# Nanobody design against a Lactobacillus Txe/YoeB toxin

The target is a Txe/YoeB family addiction module toxin from Lactobacillus.

Target sequence: MDLIWTDRAWNEYLTWYSKGESKIVKRINKLIEDIKRHPYTGIGRPEGMQKDSQHRWARRVTHSDRLVYCIEDHRLVIYSCMTHYEGFKNDK

Starting nanobody, numbered sequentially along the chain: QVQLVESGGGLVQAGGSLRLSCVVSGSIFSISHLGWYRQAPGKQRELVAAISRTGFIAYVDSVKGRFTISKDNAKKTVYLQMNSLKPEDTADYFCNLHPSLRGYPQVWGQGTQVTVSS

This is the structural model for those sequences.
């Protein structure tokens, strides 16, 4: 399954690196590999985002941050991985 | 039909410098995230340095202040300047290209070996 990062998601991933958060980076990598095996079940409490027109899902990165993704045409698209409450409020 | 060709690896004494180059064939260079990864024997491949499509730059902590990533859009080339090299930097170094959205998988180069002797 091919992996696609949006600009937002990639910049956030690199921000975790810039902060020296190696455990969070490893967590994101684990979540991505788990999603490739089973997109809607597994680690990180997978949850479908309600009222989302793109049918996106989320997995927990930290207590306050989520990996937001969807599966399109057999591709894994990562939309964000550093998500505050304010960020989701503007997606609607 | 995108190809990535790394060069510039070799054997160097600790404290020395190397400059890696990665030439990208094809038109997707400008719409792609670019990075350098490395893999030492028995270890998983790790991101070393990245430059996003929009110009954001990040490094793994162990190379901050020693390594510099840059790119030349006209030459479709991404560079890694490696200074103050240490034996623990010994690895195969791989250039990587992620197209930013839709339709294209990530692309890897074949790698270039860097060996740092003490």

All structures and outcomes here are computed predictions, and none has been checked by experiment.

## CDR2 and the surrounding face

Trial 1 changes the binder's S to L at position 52, L to I at position 101 and P to N at position 105. S52 in CDR2 hydrogen bonds to target N11, while in CDR3, L101 has no consistent partner and P105 grazes target D2. The variant scores below the starting design, which remains the template. No reliable pose emerges. Leucine cannot replace serine's hydrogen bond, but any of the substitutions could be responsible.

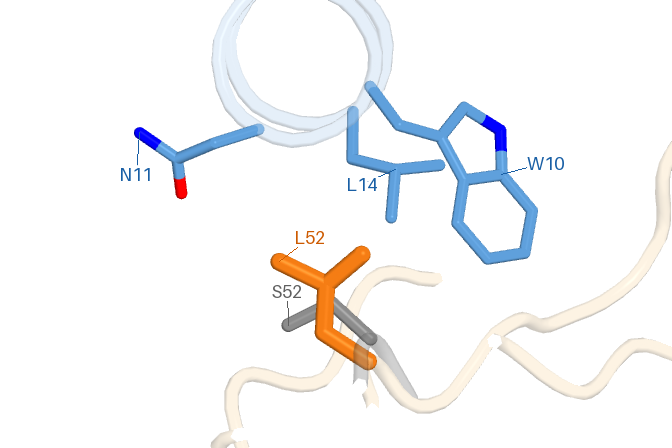
S to L at position 52 beside target W10, N11 and L14, with the old side chain gray, the new one orange and target residues blue. Here and below, any dashes link polar atoms that lie close in one sampled model; the description keeps to bonds found in a majority of the models.

Trial 2 substitutes Y to K at position 59, a CDR2 residue that only brushes target Y17. The modelled interaction gets weaker, and the binder's placement becomes uncertain. So marginal a contact does not explain the loss; perhaps the ring supports the nanobody's own structure.

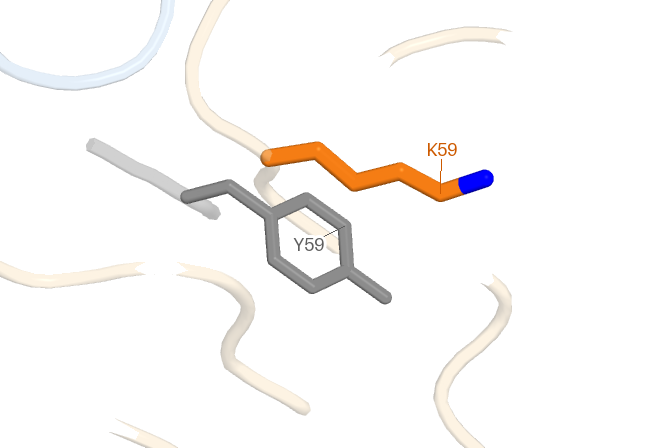
Y to K at position 59, with no target residue near enough to be drawn.

Trial 3 pairs A to W at position 50 with R to N at position 53. In CDR2, A50 rests against target L14 and R53 forms a salt bridge with target D7. This design is expected to be a much weaker binder and has no dependable pose. Crowding by tryptophan and loss of the charge pair are both plausible causes.

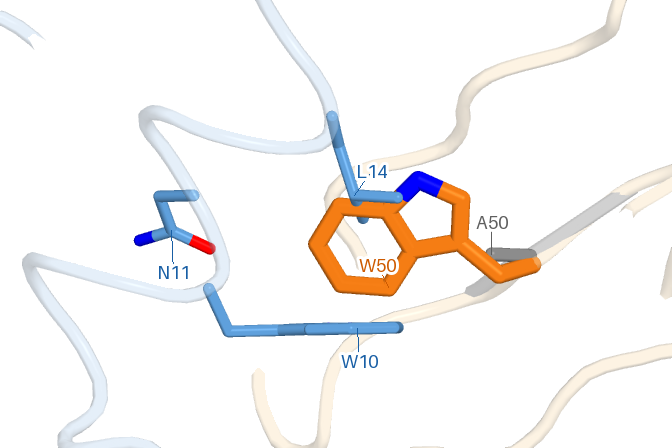
A to W at position 50, laid onto the earlier design's pose, near target W10, N11 and L14.

Trial 4 makes one substitution, H to N at position 98, where the CDR3 histidine lies against target W5 and W10. The prediction comes out about level, and the template stays. N98 touches only W5, framework L47 picks up W10, and binder F56 loses target T15. The histidine ring appears dispensable, perhaps because L47 compensates.

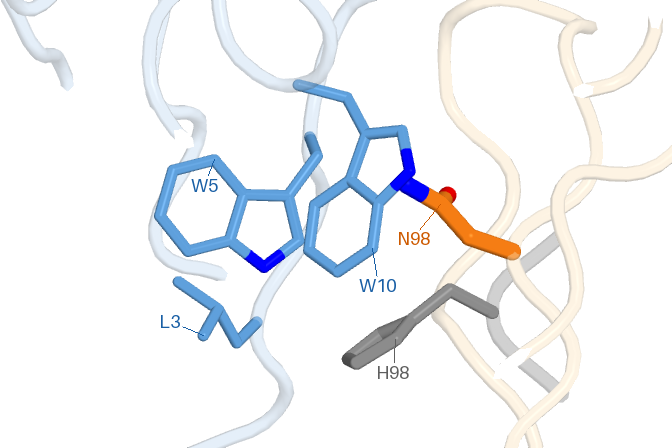
H to N at position 98, with target L3, W5 and W10.

Trial 5 introduces S to Y at position 52, F to Y at position 56 and H to Y at position 98. The old residues contact target N11, L14 and T15, and W5 and W10, respectively. The variant scores far below the template, with no trustworthy pose. Added bulk may not fit, especially in place of serine, though no substitution is isolated.

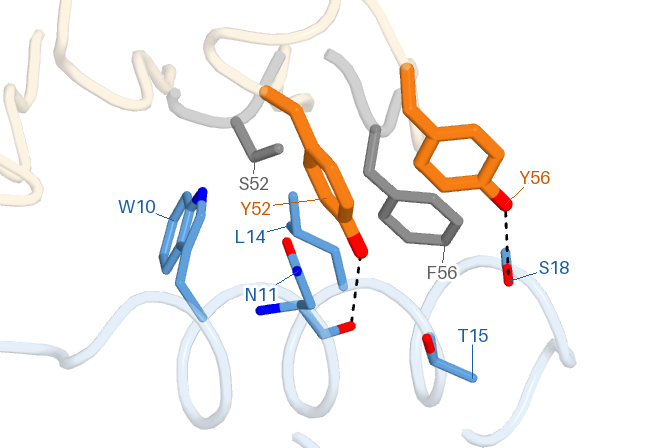
S to Y at position 52 and F to Y at position 56, near target W10, N11, L14, T15 and S18.

Trial 6 changes F to E at position 56, replacing the CDR2 ring that lies over target L14 and T15. The modelled interaction is essentially unchanged, so the template stands. E56 only skims target N11 and L14, suggesting that the ring's packing contributes little.

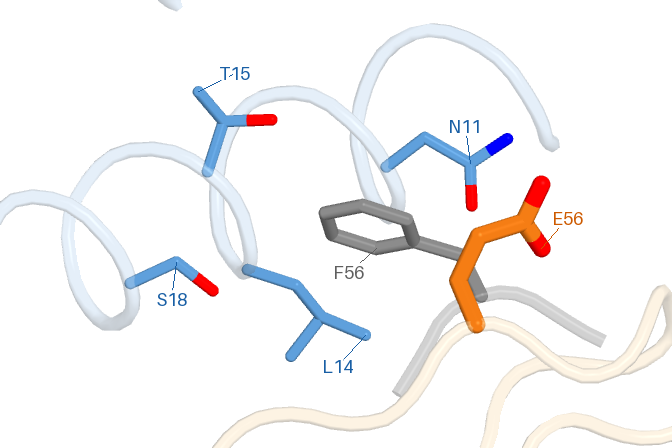
F to E at position 56, with target N11, L14, T15 and S18.

## CDR1 and CDR3 around the target's tryptophans

Trial 7 substitutes H to N at position 33. This CDR1 histidine hydrogen bonds to target D7 and presses against both D7 and W10. The change is predicted to stabilize the complex, and the variant becomes the template. N33 keeps only W10, which binder L47 now also reaches. The smaller side chain may let the tryptophan settle better against the nanobody, outweighing the lost hydrogen bond.

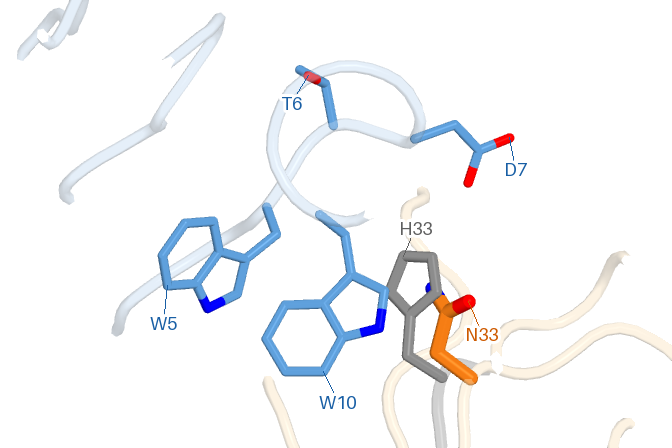
H to N at position 33, with target W5, T6, D7 and W10.

Trial 8 combines Y to F at position 59, H to T at position 98 and G to S at position 103. Binder Y59 grazes target Y17, H98 meets W5 and W10, and G103 in CDR3 brushes I4 and R75. The design comes out far behind in the prediction. F59 and S103 remain marginal, T98 touches only W5, and binder L47 loses W10. Both T98 and L47 thus miss W10, which may matter, although the tyrosine hydroxyl is also gone.

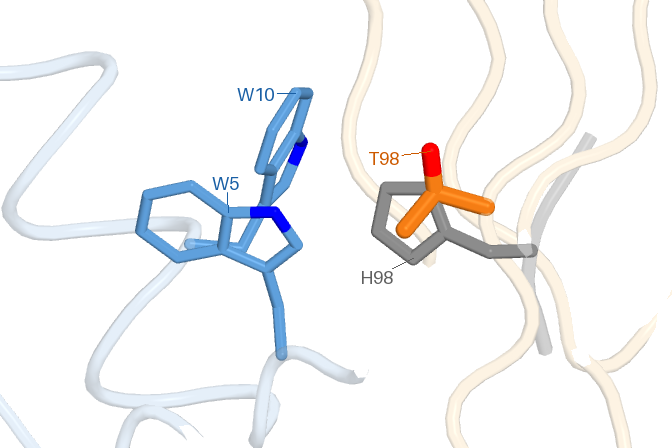
H to T at position 98, with target W5 and W10.

## CDR3 and CDR2 across strands and helix

Trial 9 changes S to K at position 100 and G to W at position 103. In CDR3, S100 hydrogen bonds to target D7, and G103 sits lightly by I4 and R75. The variant scores about the same as the template and is not kept. K100 merely brushes D7, forming no salt bridge, and W103 hardly reaches R75. Neither larger side chain seems to find a useful partner.

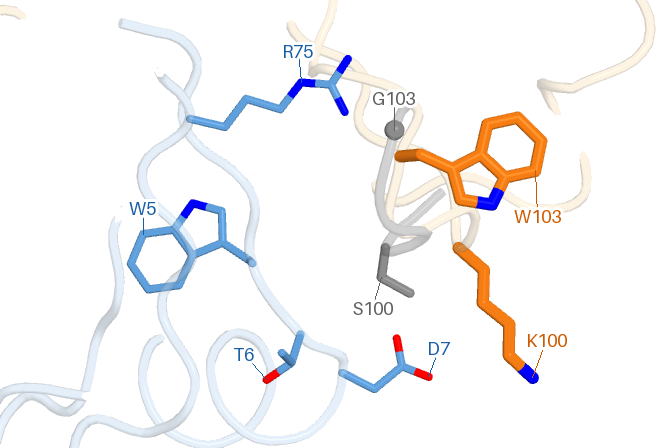
G to W at position 103 and S to K at position 100, with target W5, T6, D7 and R75.

Trial 10 brings together F to K at position 56 and G to D at position 103. In this template F56 rests on target L14, while G103 remains near I4 and R75. The modelled interaction gets stronger, and both substitutions carry forward. K56 lies along target N11, L14 and T15 and hydrogen bonds to T15. D103 only grazes R75, and binder P105 loses target D2. Lysine's long stem and polar tip plausibly suit this partly polar helix surface, but its share of the gain is not isolated.

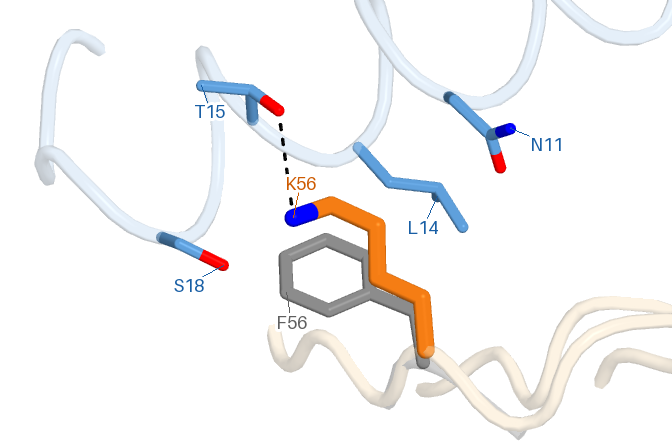
F to K at position 56, with target N11, L14, T15 and S18.

Trial 11 substitutes R to P at position 102, where the CDR3 arginine forms a salt bridge with target E72 and a hydrogen bond to Y79. This is predicted to destabilize the complex. P102 has no lasting contact with the target. Losing the polar anchor on the strands is the likely cause, and proline may also distort the loop.

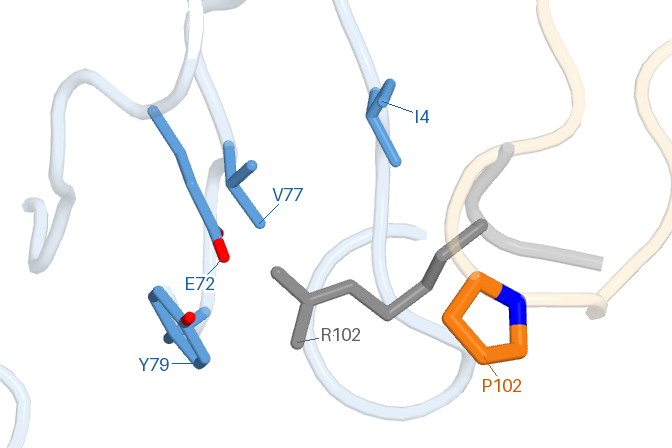
R to P at position 102, with target I4, E72, V77 and Y79.

Trial 12 makes K to R at position 56, H to N at position 98 and D to T at position 103. Binder K56 spans target N11, L14 and T15, H98 contacts W5 and W10, and D103 skims R75. The variant comes out ahead in the prediction and becomes the template.

R56 retains L14 and the T15 hydrogen bond and adds a bond to the target's N11 backbone. N98 keeps W5, and the T103 backbone bonds to R75. Binder L47 gains packing with target Y13 and a backbone hydrogen bond to Y17, while binder S100 bonds to the W5 backbone. This wider network probably underlies the gain. N98 alone was neutral on an earlier template, but credit cannot be divided here.

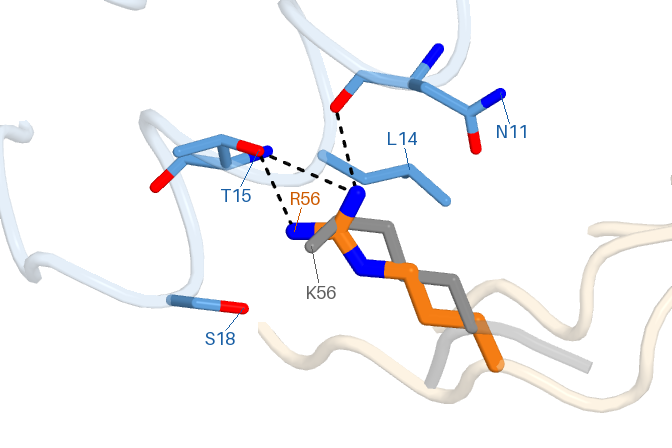
K to R at position 56, with target N11, L14, T15 and S18.

## Along the target's N-terminal segment

Trial 13 pairs N to D at position 33 with S to G at position 100. Binder N33 touches target W10, while S100 lies against T6 and D7 and hydrogen bonds to D7 and the W5 backbone. The result is expected to be a far weaker binder. D33 keeps W10 but puts negative charge close to target D7, and G100 makes only faint contact. Repulsion and lost hydrogen bonds may both contribute.

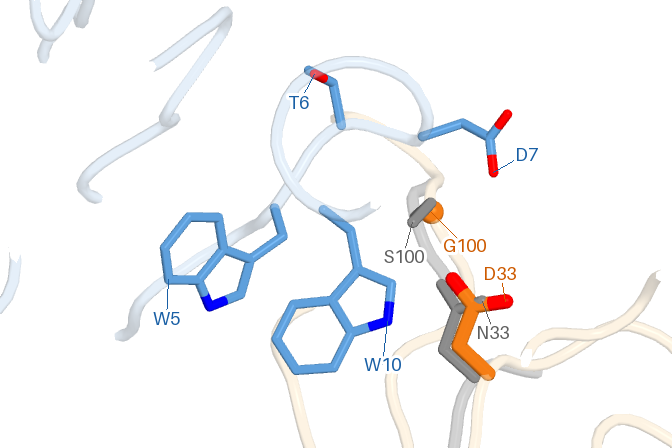
S to G at position 100 and N to D at position 33, with target W5, T6, D7 and W10.

Trial 14 changes Q to E at position 106, a CDR3 residue that lies against target L3 and pairs with it backbone to backbone. The prediction hardly moves, and the template is retained. E106 preserves both interactions, as makes sense for a main-chain bond and a side chain of similar shape.

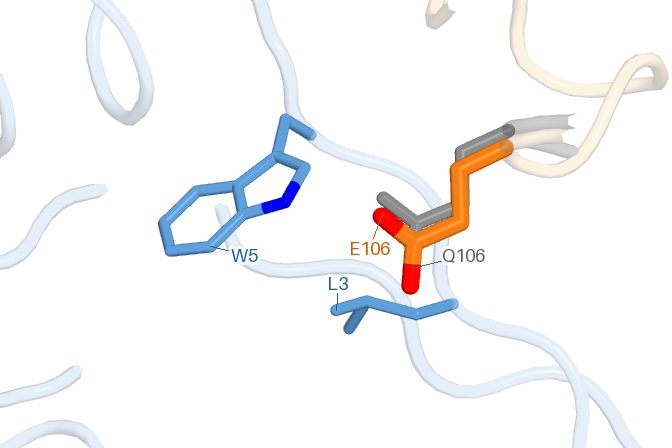
Q to E at position 106, with target L3 and W5.

Trial 15 applies R to Y at position 56, S to T at position 100 and L to I at position 101. Binder R56 bonds to target N11 and T15 and covers L14, S100 bonds to W5 and D7, and L101 grazes I4. The variant scores below the template. Y56 keeps L14 but trades arginine's bonds for one to target S18. T100 keeps the D7 bond and reaches W10 but loses the W5 backbone bond, while I101 stays peripheral. Binder N98 and Q106 lose their packing on target W5 and L3, suggesting that CDR3 sits less snugly.

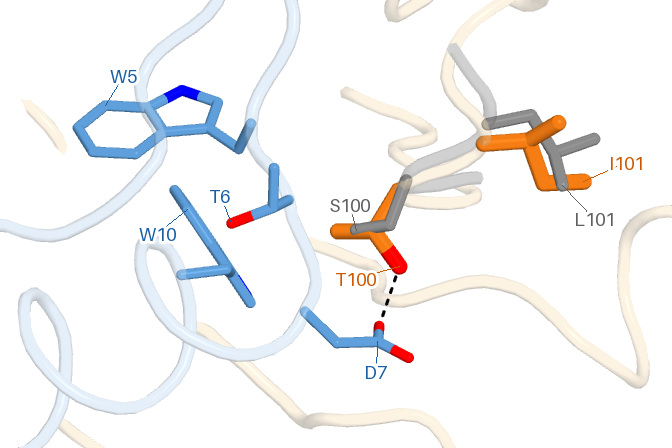
S to T at position 100 and L to I at position 101, with target W5, T6, D7 and W10.

Trial 16 combines S to K at position 100, T to D at position 103 and P to I at position 105. Binder S100 bonds to target W5 and D7, the T103 backbone bonds to R75, and P105 nestles against D2, I4 and R75. The modelled interaction gets much weaker. K100 only brushes D7, D103 has no persistent partner, and I105 keeps proline's contacts. Binder Q106 still bonds to the target's L3 backbone, but no longer through its own main chain. K100 and D103 each appeared earlier without an overall loss, so the cost may come from disrupting this template's hydrogen bonds or removing proline's rigidity.

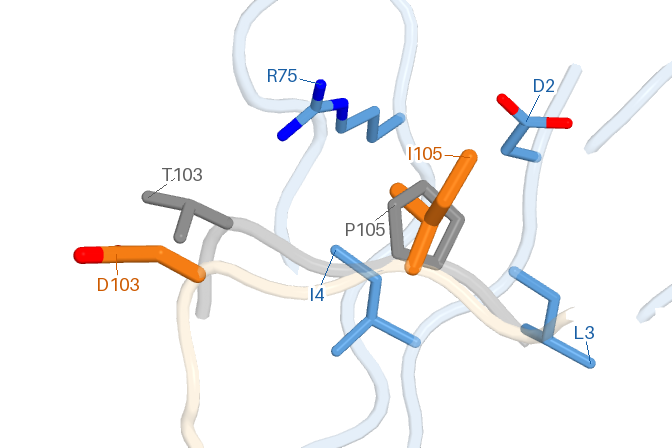
P to I at position 105 and T to D at position 103, with target D2, L3, I4 and R75.

## What the target wants from a binder

The best design comes from trial 12. It scores far above the start, has a confidently predicted interface, and differs by H to N at positions 33 and 98, F to R at position 56 and G to T at position 103.

Its sequence: QVQLVESGGGLVQAGGSLRLSCVVSGSIFSISNLGWYRQAPGKQRELVAAISRTGRIAYVDSVKGRFTISKDNAKKTVYLQMNSLKPEDTADYFCNLNPSLRTYPQVWGQGTQVTVSS

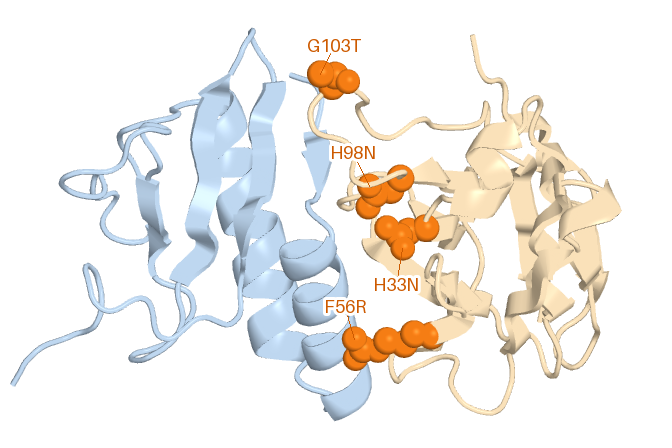
The final complex, with the target pale blue, the binder pale orange and side chains that differ from the start as orange spheres.

On the target's helix, the predictions favor a compact, neutral N33 against W10 and a long, basic R56 that covers L14 while bonding to N11 and T15. Binder A50 and A58 offer small nonpolar surfaces to target L14, framework L47 meets W10, Y13 and Y17, V60 adds to Y17, and R53 pairs with D7.

Along the strands, they favor binder R102 for target E72 and Y79, a small hydroxyl side chain at position 100 for D7 and the W5 backbone, and N98 against W5. Binder P105 lies against target D2, I4 and R75, flanked by backbone bonds from T103 to R75 and from Q106 to L3. Position 106 also accepts glutamate.

The predictions argue against proline at binder position 102 and lysine at position 59. Bulk at positions 50 and 52, an acid at position 33 near target D7, and glycine at position 100 also look unfavorable, though that evidence comes only from combined substitutions.